User: What surface does this nanobody cover on its target, the RNA 2',3'-cyclic phosphodiesterase from an unclassified Marinobacter?

Target: MRLFIGLALPAEIKQQVLATQHRCSGARWQNANQLHLTLNFIGQVAEDQAPALCNLVSDFSFTPFSLQLAGAGRFGSHALWLGVVPEEPVIQLYLALRHRLEAQGWPTERRRFRPHITVARLGRDSDCSHYLEVQREFRSVLFGVHQVALFASTQGPQGSQYEVIARSEEPMPPF

Starting nanobody: QVQLVESGGGLVQPGRSLRLSCAASGYNIGNHLVAWYRQAPGKQRELVASILTPSYTVYADSVKGRFTISRDNGKNTVYLQMNSLKPEDTAVYYCNVALYDYWGQGTQVTVSS

The predicted pose of the binder on its target:
């Protein structure tokens, strides 16, 4: 099973992201079911080891925080993305989960974590300069981050397909 | 400038206890994820414990029930209480502030008869 930990987005936020989409030659736009924020990539996991990761995620809890999608960028010729603010709570969430993975002996990524929402996959001939100009000042409404999820990834005719196979505990409201 | 200074290491007999301290200066670490790592000769550095809040701690299986991580934000310091020490706990212990990837110089712990 190909697994990662991430944030599912509220439906209203997904609609605001989809509304930014406009013609960008060579780009393959993500659909609503593909939009997410990846925290910890795990990779290929044997089916008999997946329950341990499900338990790790299900037993995880954190103090909820507010987030906003903000700005646009690209990673080379691979991906077009929207950023988030503030980044620090998301990075701390990633690091807390990384420590849990390390404590159970899971291999973890060493690359710098850059919180983002991939909105399109790019080819070498993609031209997204207009999108980047228009969406430089993009801001979503504020939304709450209350849970992390364990996603299973499969390949389908329209690209990657994602299924949530575990969710963290929902905290009691602090108010 | 942020500095992390570990202290409290030493040579002890098996079954004894040590308390490591990681004192931070130049930055308030009170709301940050702080970890202890260790590295034994010829081995990769491994996570020992981490803390965000008193109720939000992580321990490696090899130290669970023997080691306790804690923090005193008034002193800008994180502690590792190491009980029932074993020869396999022999390593250099490093303090790490995860968000900025800041490391101390480490403190040697040696558990030997």
């Amino acid at each position: 099973m190909r697994l990662f930990i991430g944030l599912a987005l509220p439906a209203e936020i997904k609609q605001q992201v989809l509304a930014t989409q406009h013609r960008c030659s060579g780009a393959r736009w993500q659909n609503a079911n593909q939009l997410h924020l990846t925290l910890n990539f795990i990779g290929q996991v044997a089916e008999d080891q997946a329950p341990a990761l499900c338990n790790l995620v299900s037993d995880f809890s954190f103090t909820p925080f507010s987030l906003q999608l903000a700005g646009a960028g690209r990673f080379g010729s691979h991906a077009l993305w929207l950023g988030v603010v503030p980044e620090e709570p998301v990075i701390q969430l990633y690091l807390a989960l990384r420590h849990r993975l390390e404590a159970q002996g899971w291999p973890t990524e060493r690359r710098r974590f850059r919180p983002h929402i991939t909105v399109a996959r790019l080819g070498r001939d993609s031209d997204c300069s207009h999108y980047l100009e228009v969406q430089r000042e993009f801001r979503s409404v504020l939304f709450g981050v209350h849970q992390v999820a364990l996603f299973a990834s499969t390949q389908g005719p329209q690209g990657s397909q994602y299924e949530v196979i575990a969710r963290s505990e929902e905290p009691m409201p602090p108010f | 400038q942020v500095q992390l200074v570990e202290s409290g290491g030493g040579l002890v007999q098996p079954g004894r206890s040590l308390r490591l301290s990681c004192a931070a200066s130049g930055y308030n670490i009170g709301n940050h994820l702080v970890a202890w790592y260790r590295q034994a000769p010829g081995k990769q550095r491994e996570l020992v414990a981490s803390i965000l809040t008193p109720s939000y701690t992580v321990y490696a299986d090899s130290v669970k029930g023997r080691f306790t991580i804690s923090r005193d934000n008034g002193k800008n310091t994180v502690y590792l209480q190491m009980n029932s020490l074993k020869p396999e706990d022999t390593a250099v212990y490093y303090c790490n502030v995860a968000l900025y990837d800041y490391w101390g110089q480490g403190t040697q712990v040696t558990v030997s008869s």

Expert: It covers a helical face running from Glu88 to Ala103, plus a neighbouring loop around Phe60. The structures and binding effects here, however plausible, are computed rather than measured. Numbering is sequential along each chain, not by an antibody scheme.

User: The binder's Leu33 lies against the target's Leu95, Ala96 and His99, Ser50 hydrogen-bonds to His99, and Tyr56 rests on Phe60 and Ala96. Characterise the effect of Leu33Ser, Ser50Asp and Tyr56Arg together.

Expert: Unfavourable: predicted binding suffers badly, and no reliable pose emerges. Polar and charged groups may suit this largely nonpolar patch poorly, though no single substitution can be blamed.

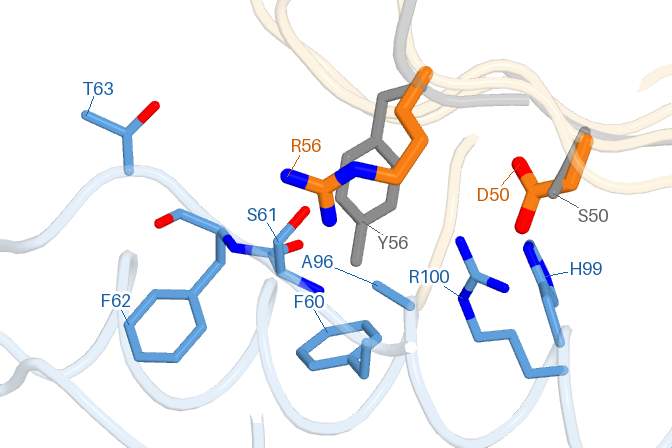
Tyr56Arg and Ser50Asp overlaid on the earlier pose near Phe60, His99 and Arg100, with old side chains gray, new ones orange and target residues blue. These views use one predicted model apiece and draw its polar contacts as dashes; the discussion ignores those that don't recur across predictions.

User: Binder Asn31 grazes the target's Gln92. Would binding be better or worse after Asn31Thr with Ser50Asn, at the His99 contact?

Expert: Much worse, apparently, with no dependable pose predicted. Asparagine may be too long to reproduce serine's hydrogen bond, but Asn31Thr could also contribute.

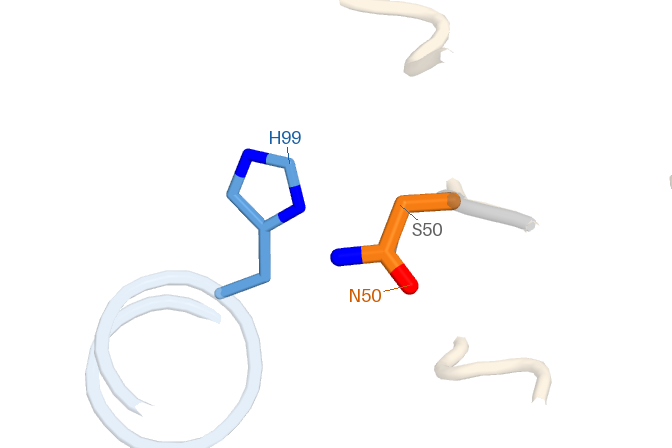
Ser50Asn overlaid on the earlier pose beside target His99.

User: Tyr100, in the binder's CDR3, only brushes the target's Glu88. Would Tyr100Arg hurt the grip?

Expert: Yes, it is predicted to weaken binding greatly, leaving the placement uncertain. Arginine near glutamate looks attractive on paper, and so slight an original contact doesn't explain the loss.

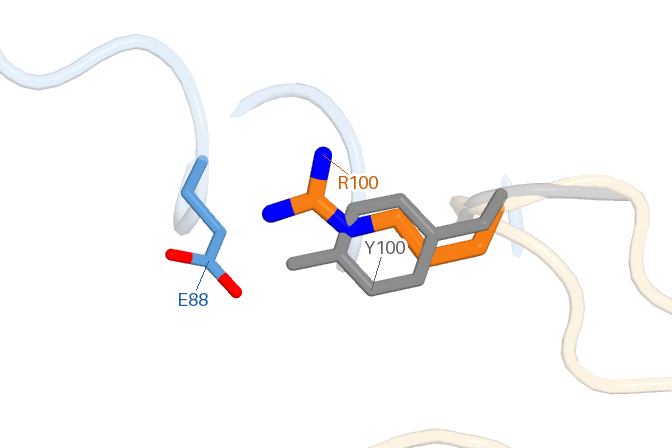
Tyr100Arg overlaid on the earlier pose near target Glu88.

User: Binder Ala98 touches the target's Leu95. How would Ala98Tyr change the interaction, alongside Tyr56Asn at the Phe60 contact?

Expert: The pair is expected to weaken it sharply, and the mutant finds no convincing pose. Tyrosine may not fit alanine's space, though its effect can't be separated from losing the ring at 56.

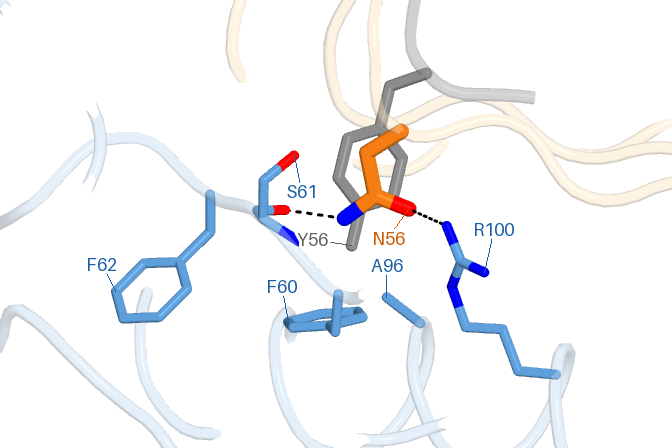
Tyr56Asn near target Phe60, Ala96 and Arg100.

User: Binder Ser55 has no stable contact, while Leu99 meets the target's Glu88 and Ile91. Does the Ser55Arg, Leu99Ile mutant lose affinity?

Expert: No, it gains a great deal of predicted affinity and becomes the working design. Ile99 keeps those neighbours and adds Gln92 and Leu95, and binder His32 settles against Gln92. Arg55 has no lasting contact here. Isoleucine's branching may fit the helix better, although neither substitution is tested alone.

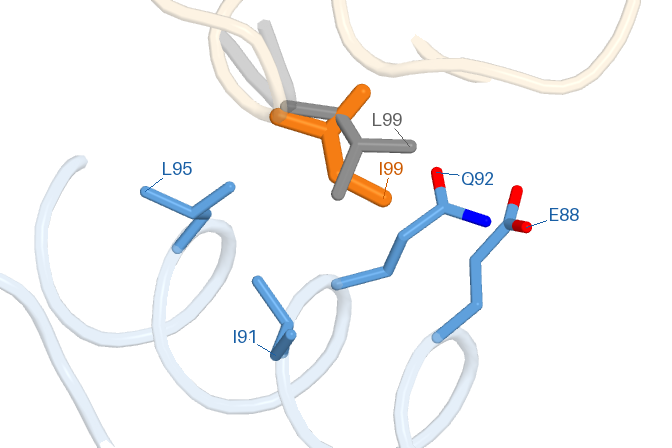
Leu99Ile against target Glu88, Ile91, Gln92 and Leu95.

User: Characterise the effect of Leu33Asp on that working design, where Leu33 covers the target's Leu95, Ala96 and His99.

Expert: Strongly unfavourable in the prediction, with no trustworthy pose. Aspartate probably gives up hydrophobic packing and puts a charge where water can hardly reach it.

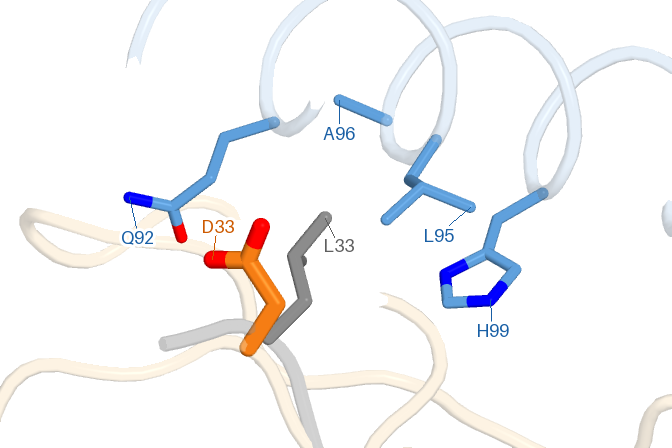
Leu33Asp overlaid on the earlier pose near target Leu95, Ala96 and His99.

User: Would binding be better or worse after Ala98Ser, where the binder's methyl group meets the target's Leu95?

Expert: Worse, by the prediction. Ser98 still touches Leu95 and adds a hydrogen bond to His99. That bond may not repay the cost of taking a hydroxyl out of water, so alanine stays.

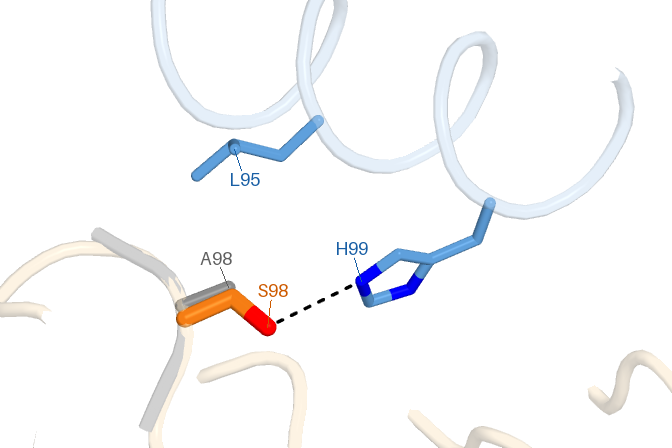
Ala98Ser beside target Leu95 and His99.

User: Binder Asn31 now hydrogen-bonds to Gln92 through the backbone, Ile99 sits on the helix from Glu88 to Leu95, and Tyr100 skims Glu88. Would Asn31Ser, Ile99Phe and Tyr100His hurt the grip?

Expert: Yes, modelled binding weakens severely and the pose becomes unreliable. Phenylalanine may be too bulky for isoleucine's place, but the other substitutions could matter as much.

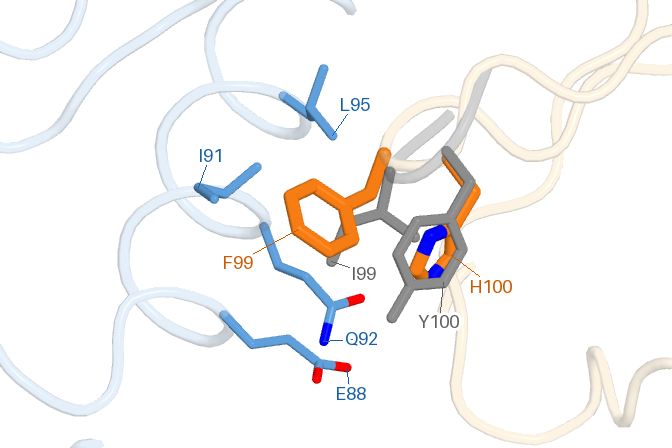
Ile99Phe and Tyr100His overlaid on the earlier pose near target Glu88, Ile91, Gln92 and Leu95.

User: Binder Ser50 bonds to His99, Tyr56 now bonds to Arg100 as well as covering Phe60 and Ala96, and Tyr59 just reaches Ala103. How would Ser50Ala, Tyr56Gly and Tyr59Phe change the interaction?

Expert: They are predicted to weaken it greatly, with no clear docking. Each removes a hydroxyl, and losing the bonds to His99 and Arg100 together is a plausible cause.

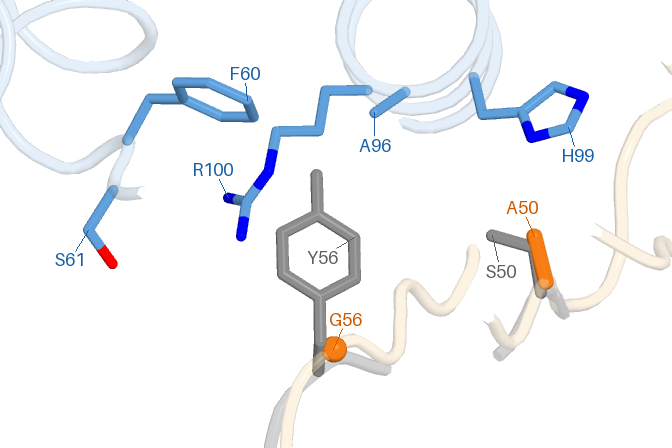
Tyr56Gly and Ser50Ala near target Phe60, His99 and Arg100.

User: Binder Ala35 lightly touches His99, Ala98 meets Leu95, and Tyr56 spans Phe60, Ala96 and Arg100. Does the Ala35Tyr, Tyr56Met, Ala98Trp mutant lose affinity?

Expert: Yes, much of the predicted affinity is lost, along with any credible pose. Large rings replacing alanines may crowd the helix, though methionine also cannot keep tyrosine's bond to Arg100.

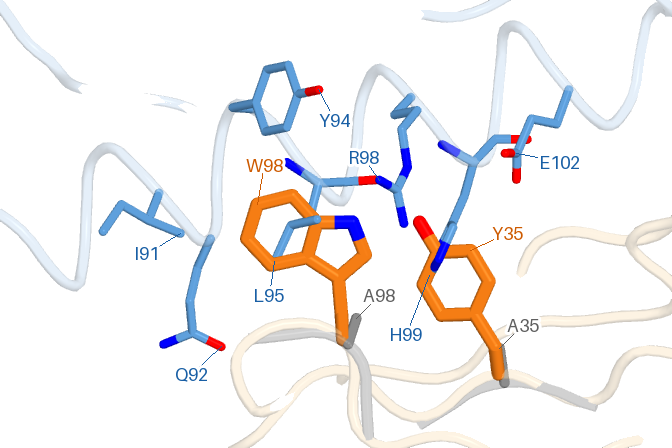
Ala98Trp and Ala35Tyr overlaid on the earlier pose near target Leu95, Arg98 and His99.

User: Characterise the effect of Tyr56Asp alone, replacing the binder's ring that contacts Phe60, Ala96 and Arg100.

Expert: Favourable: predicted binding improves, and this becomes the working design. Asp56 forms a salt bridge with the target's Arg100, which apparently outweighs losing both the ring's packing and binder His32's contact with Gln92. So the ring is dispensable, and its removal need not explain the earlier losses.

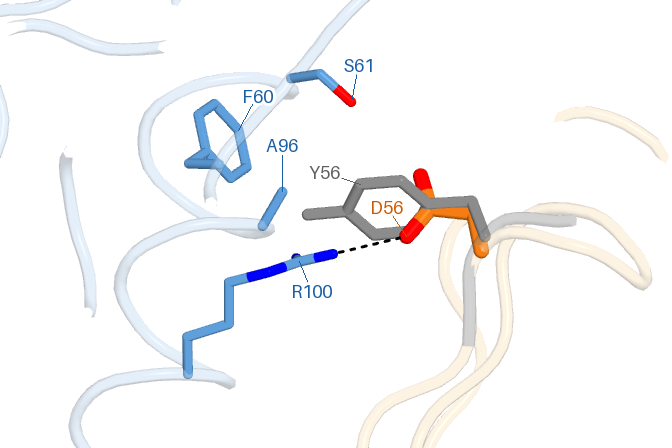
Tyr56Asp near target Arg100, Phe60 and Ala96.

User: Binder Val58 leans on the target's Arg100, and Ser50 holds His99. Would binding be better or worse after Ser50Thr with Val58Ser?

Expert: Far worse, the prediction suggests, and no firm pose appears. Threonine keeps a hydroxyl, but its extra methyl may not fit, while serine at 58 offers less nonpolar surface.

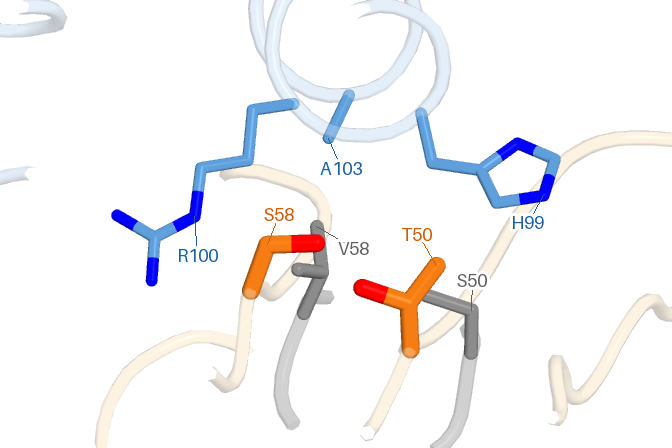
Val58Ser and Ser50Thr near target His99, Arg100 and Ala103.

User: Would Val58Asp and Ala98Gln, at the binder's contacts with Arg100 and Leu95 respectively, hurt the grip?

Expert: Yes, binding is expected to fall steeply, with the pose left in doubt. Both put polar groups at nonpolar contacts, and any attraction between Asp58 and Arg100 seems insufficient to compensate.

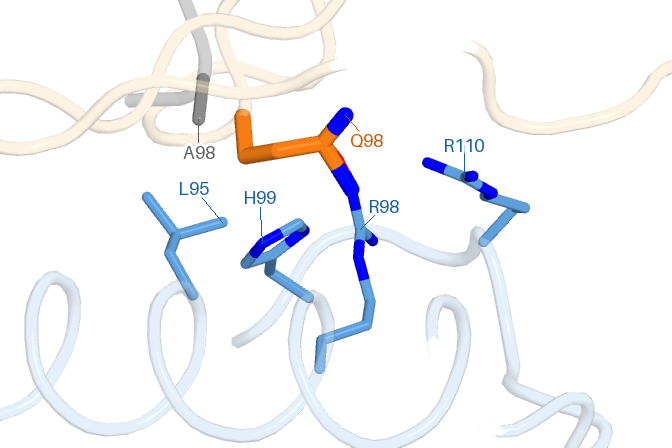
Ala98Gln near target Leu95, Arg98 and His99.

User: Binder His32 is only loosely in touch with the target's Glu88 and Gln92. How would His32Tyr change the interaction?

Expert: It likely wouldn't change predicted binding much. Tyr32 rests against both and hydrogen-bonds to Glu88, and binder Leu33 gains a backbone bond to Gln92, but Ile99 loses its Gln92 contact. These changes may cancel, and the working design keeps histidine.

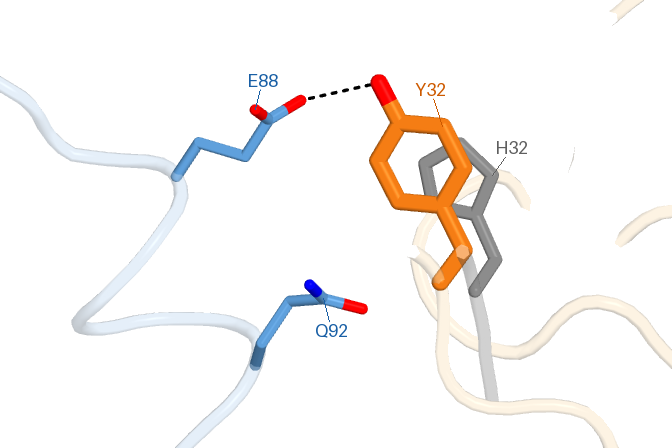
His32Tyr beside target Glu88 and Gln92.

User: Binder Asn28 and Thr53 make no persistent contact, and Asp56 pairs with Arg100. Does the Asn28Thr, Thr53Ser, Asp56Thr mutant lose affinity?

Expert: No, it gains predicted affinity, and all three enter the working design. Thr56 trades the salt bridge for packing on the target's Phe60 and a hydrogen bond to the Ser61 backbone. Ser53 grazes Thr63, while Thr28 stays free. Binder His32, Leu33 and Leu52 gain contacts with Gln92, and Leu47 leaves Ala103. Threonine's methyl and hydroxyl may suit the loop, but the credit belongs to the set.

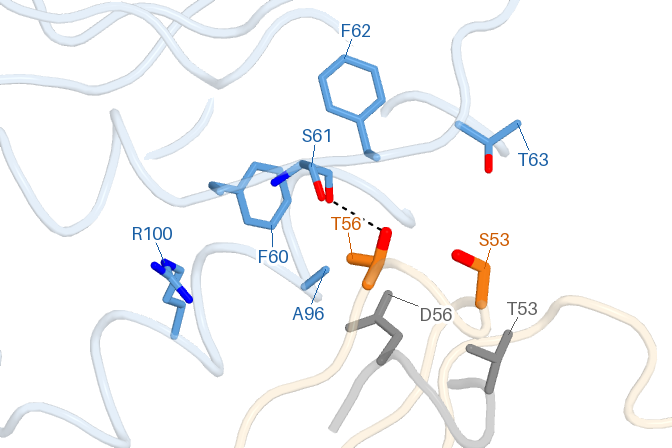
Asp56Thr and Thr53Ser near target Phe60, Ser61, Thr63 and Arg100.

User: Binder Val58 now rests on both His99 and Arg100. Characterise the effect of Val58Ala.

Expert: Neutral: predicted binding is about the same. Ala58 keeps both contacts, binder Thr57 gains a backbone bond to Arg100, and Leu47 shifts from Glu102 to Ala103. A smaller nonpolar group seems sufficient, but valine is retained.

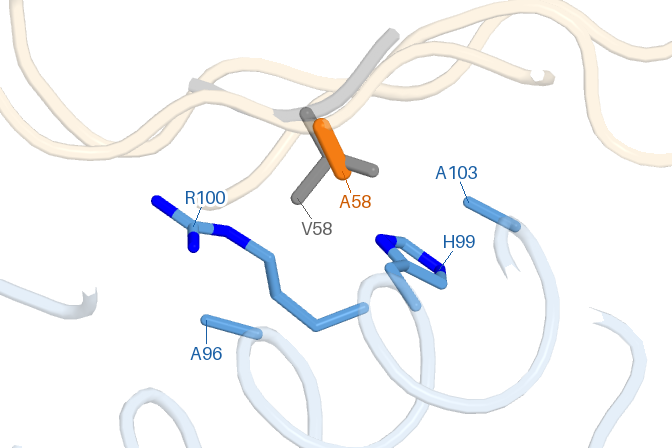
Val58Ala near target His99 and Arg100.

User: Would binding be better or worse after Ser50Gly alone, where the binder's serine touches and hydrogen-bonds to His99?

Expert: Much worse, according to the prediction. Gly50 has no steady hold on the target, and binder Arg55 loses a contact with Phe62, though Thr57 gains a backbone bond to Arg100. This isolates position 50 and suggests that serine's small hydroxyl side chain anchors His99.

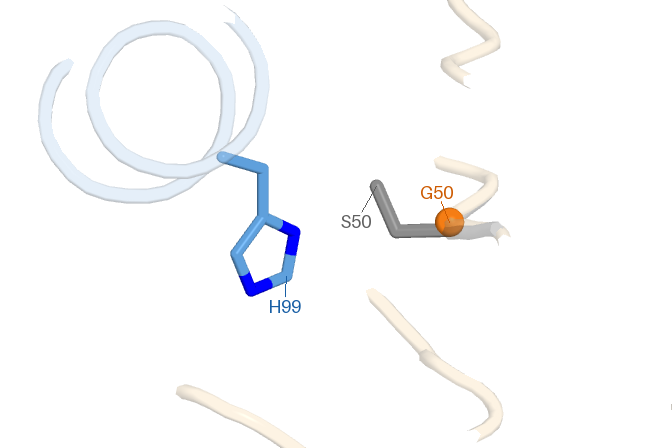
Ser50Gly beside target His99.

User: Which design comes out best, and what does this target want from a binder?

Expert: The best carries Asn28Thr, Thr53Ser, Ser55Arg, Tyr56Thr and Leu99Ile. It is predicted to bind far better than the start, with a confidently modelled interface.

Final nanobody: QVQLVESGGGLVQPGRSLRLSCAASGYTIGNHLVAWYRQAPGKQRELVASILSPRTTVYADSVKGRFTISRDNGKNTVYLQMNSLKPEDTAVYYCNVAIYDYWGQGTQVTVSS

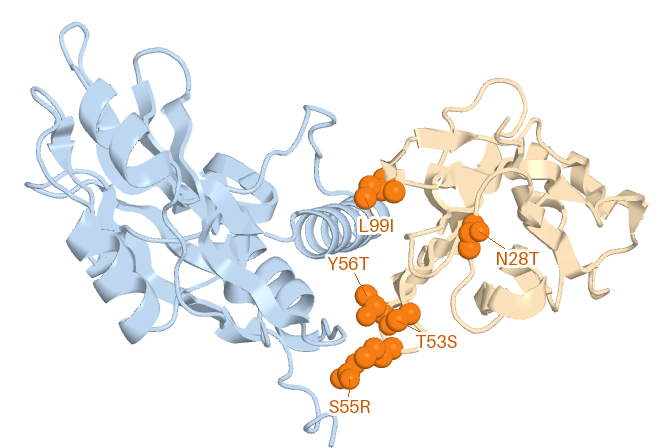
The whole final complex, with the target pale blue, the binder pale orange and side chains that differ from the start as orange spheres.

The predictions favor a close, mostly nonpolar fit along the target's helix: binder Leu33 over Leu95, Ala96 and His99, Ala98 against Leu95, and Ile99 by Glu88, Ile91 and Gln92. They also favor serine at 50 for its bond to His99. Binder residues 31 to 33 and Leu52 gather around Gln92, with histidine or tyrosine acceptable at 32, while valine or alanine serves at 58.

At the target's loop, they favor a short polar residue at 56, either aspartate pairing with Arg100 or, in the best design, threonine meeting Phe60 and Ser61. Arg55 there contacts Ser61, Phe62, Thr63 and Pro171, though its own contribution is untested.

They disfavor a charge at binder position 33, removing the side chain at 50, serine at 98 and arginine at 100. Bulky residues at 35, 98 and 99 also look risky, but that evidence comes only from combined substitutions.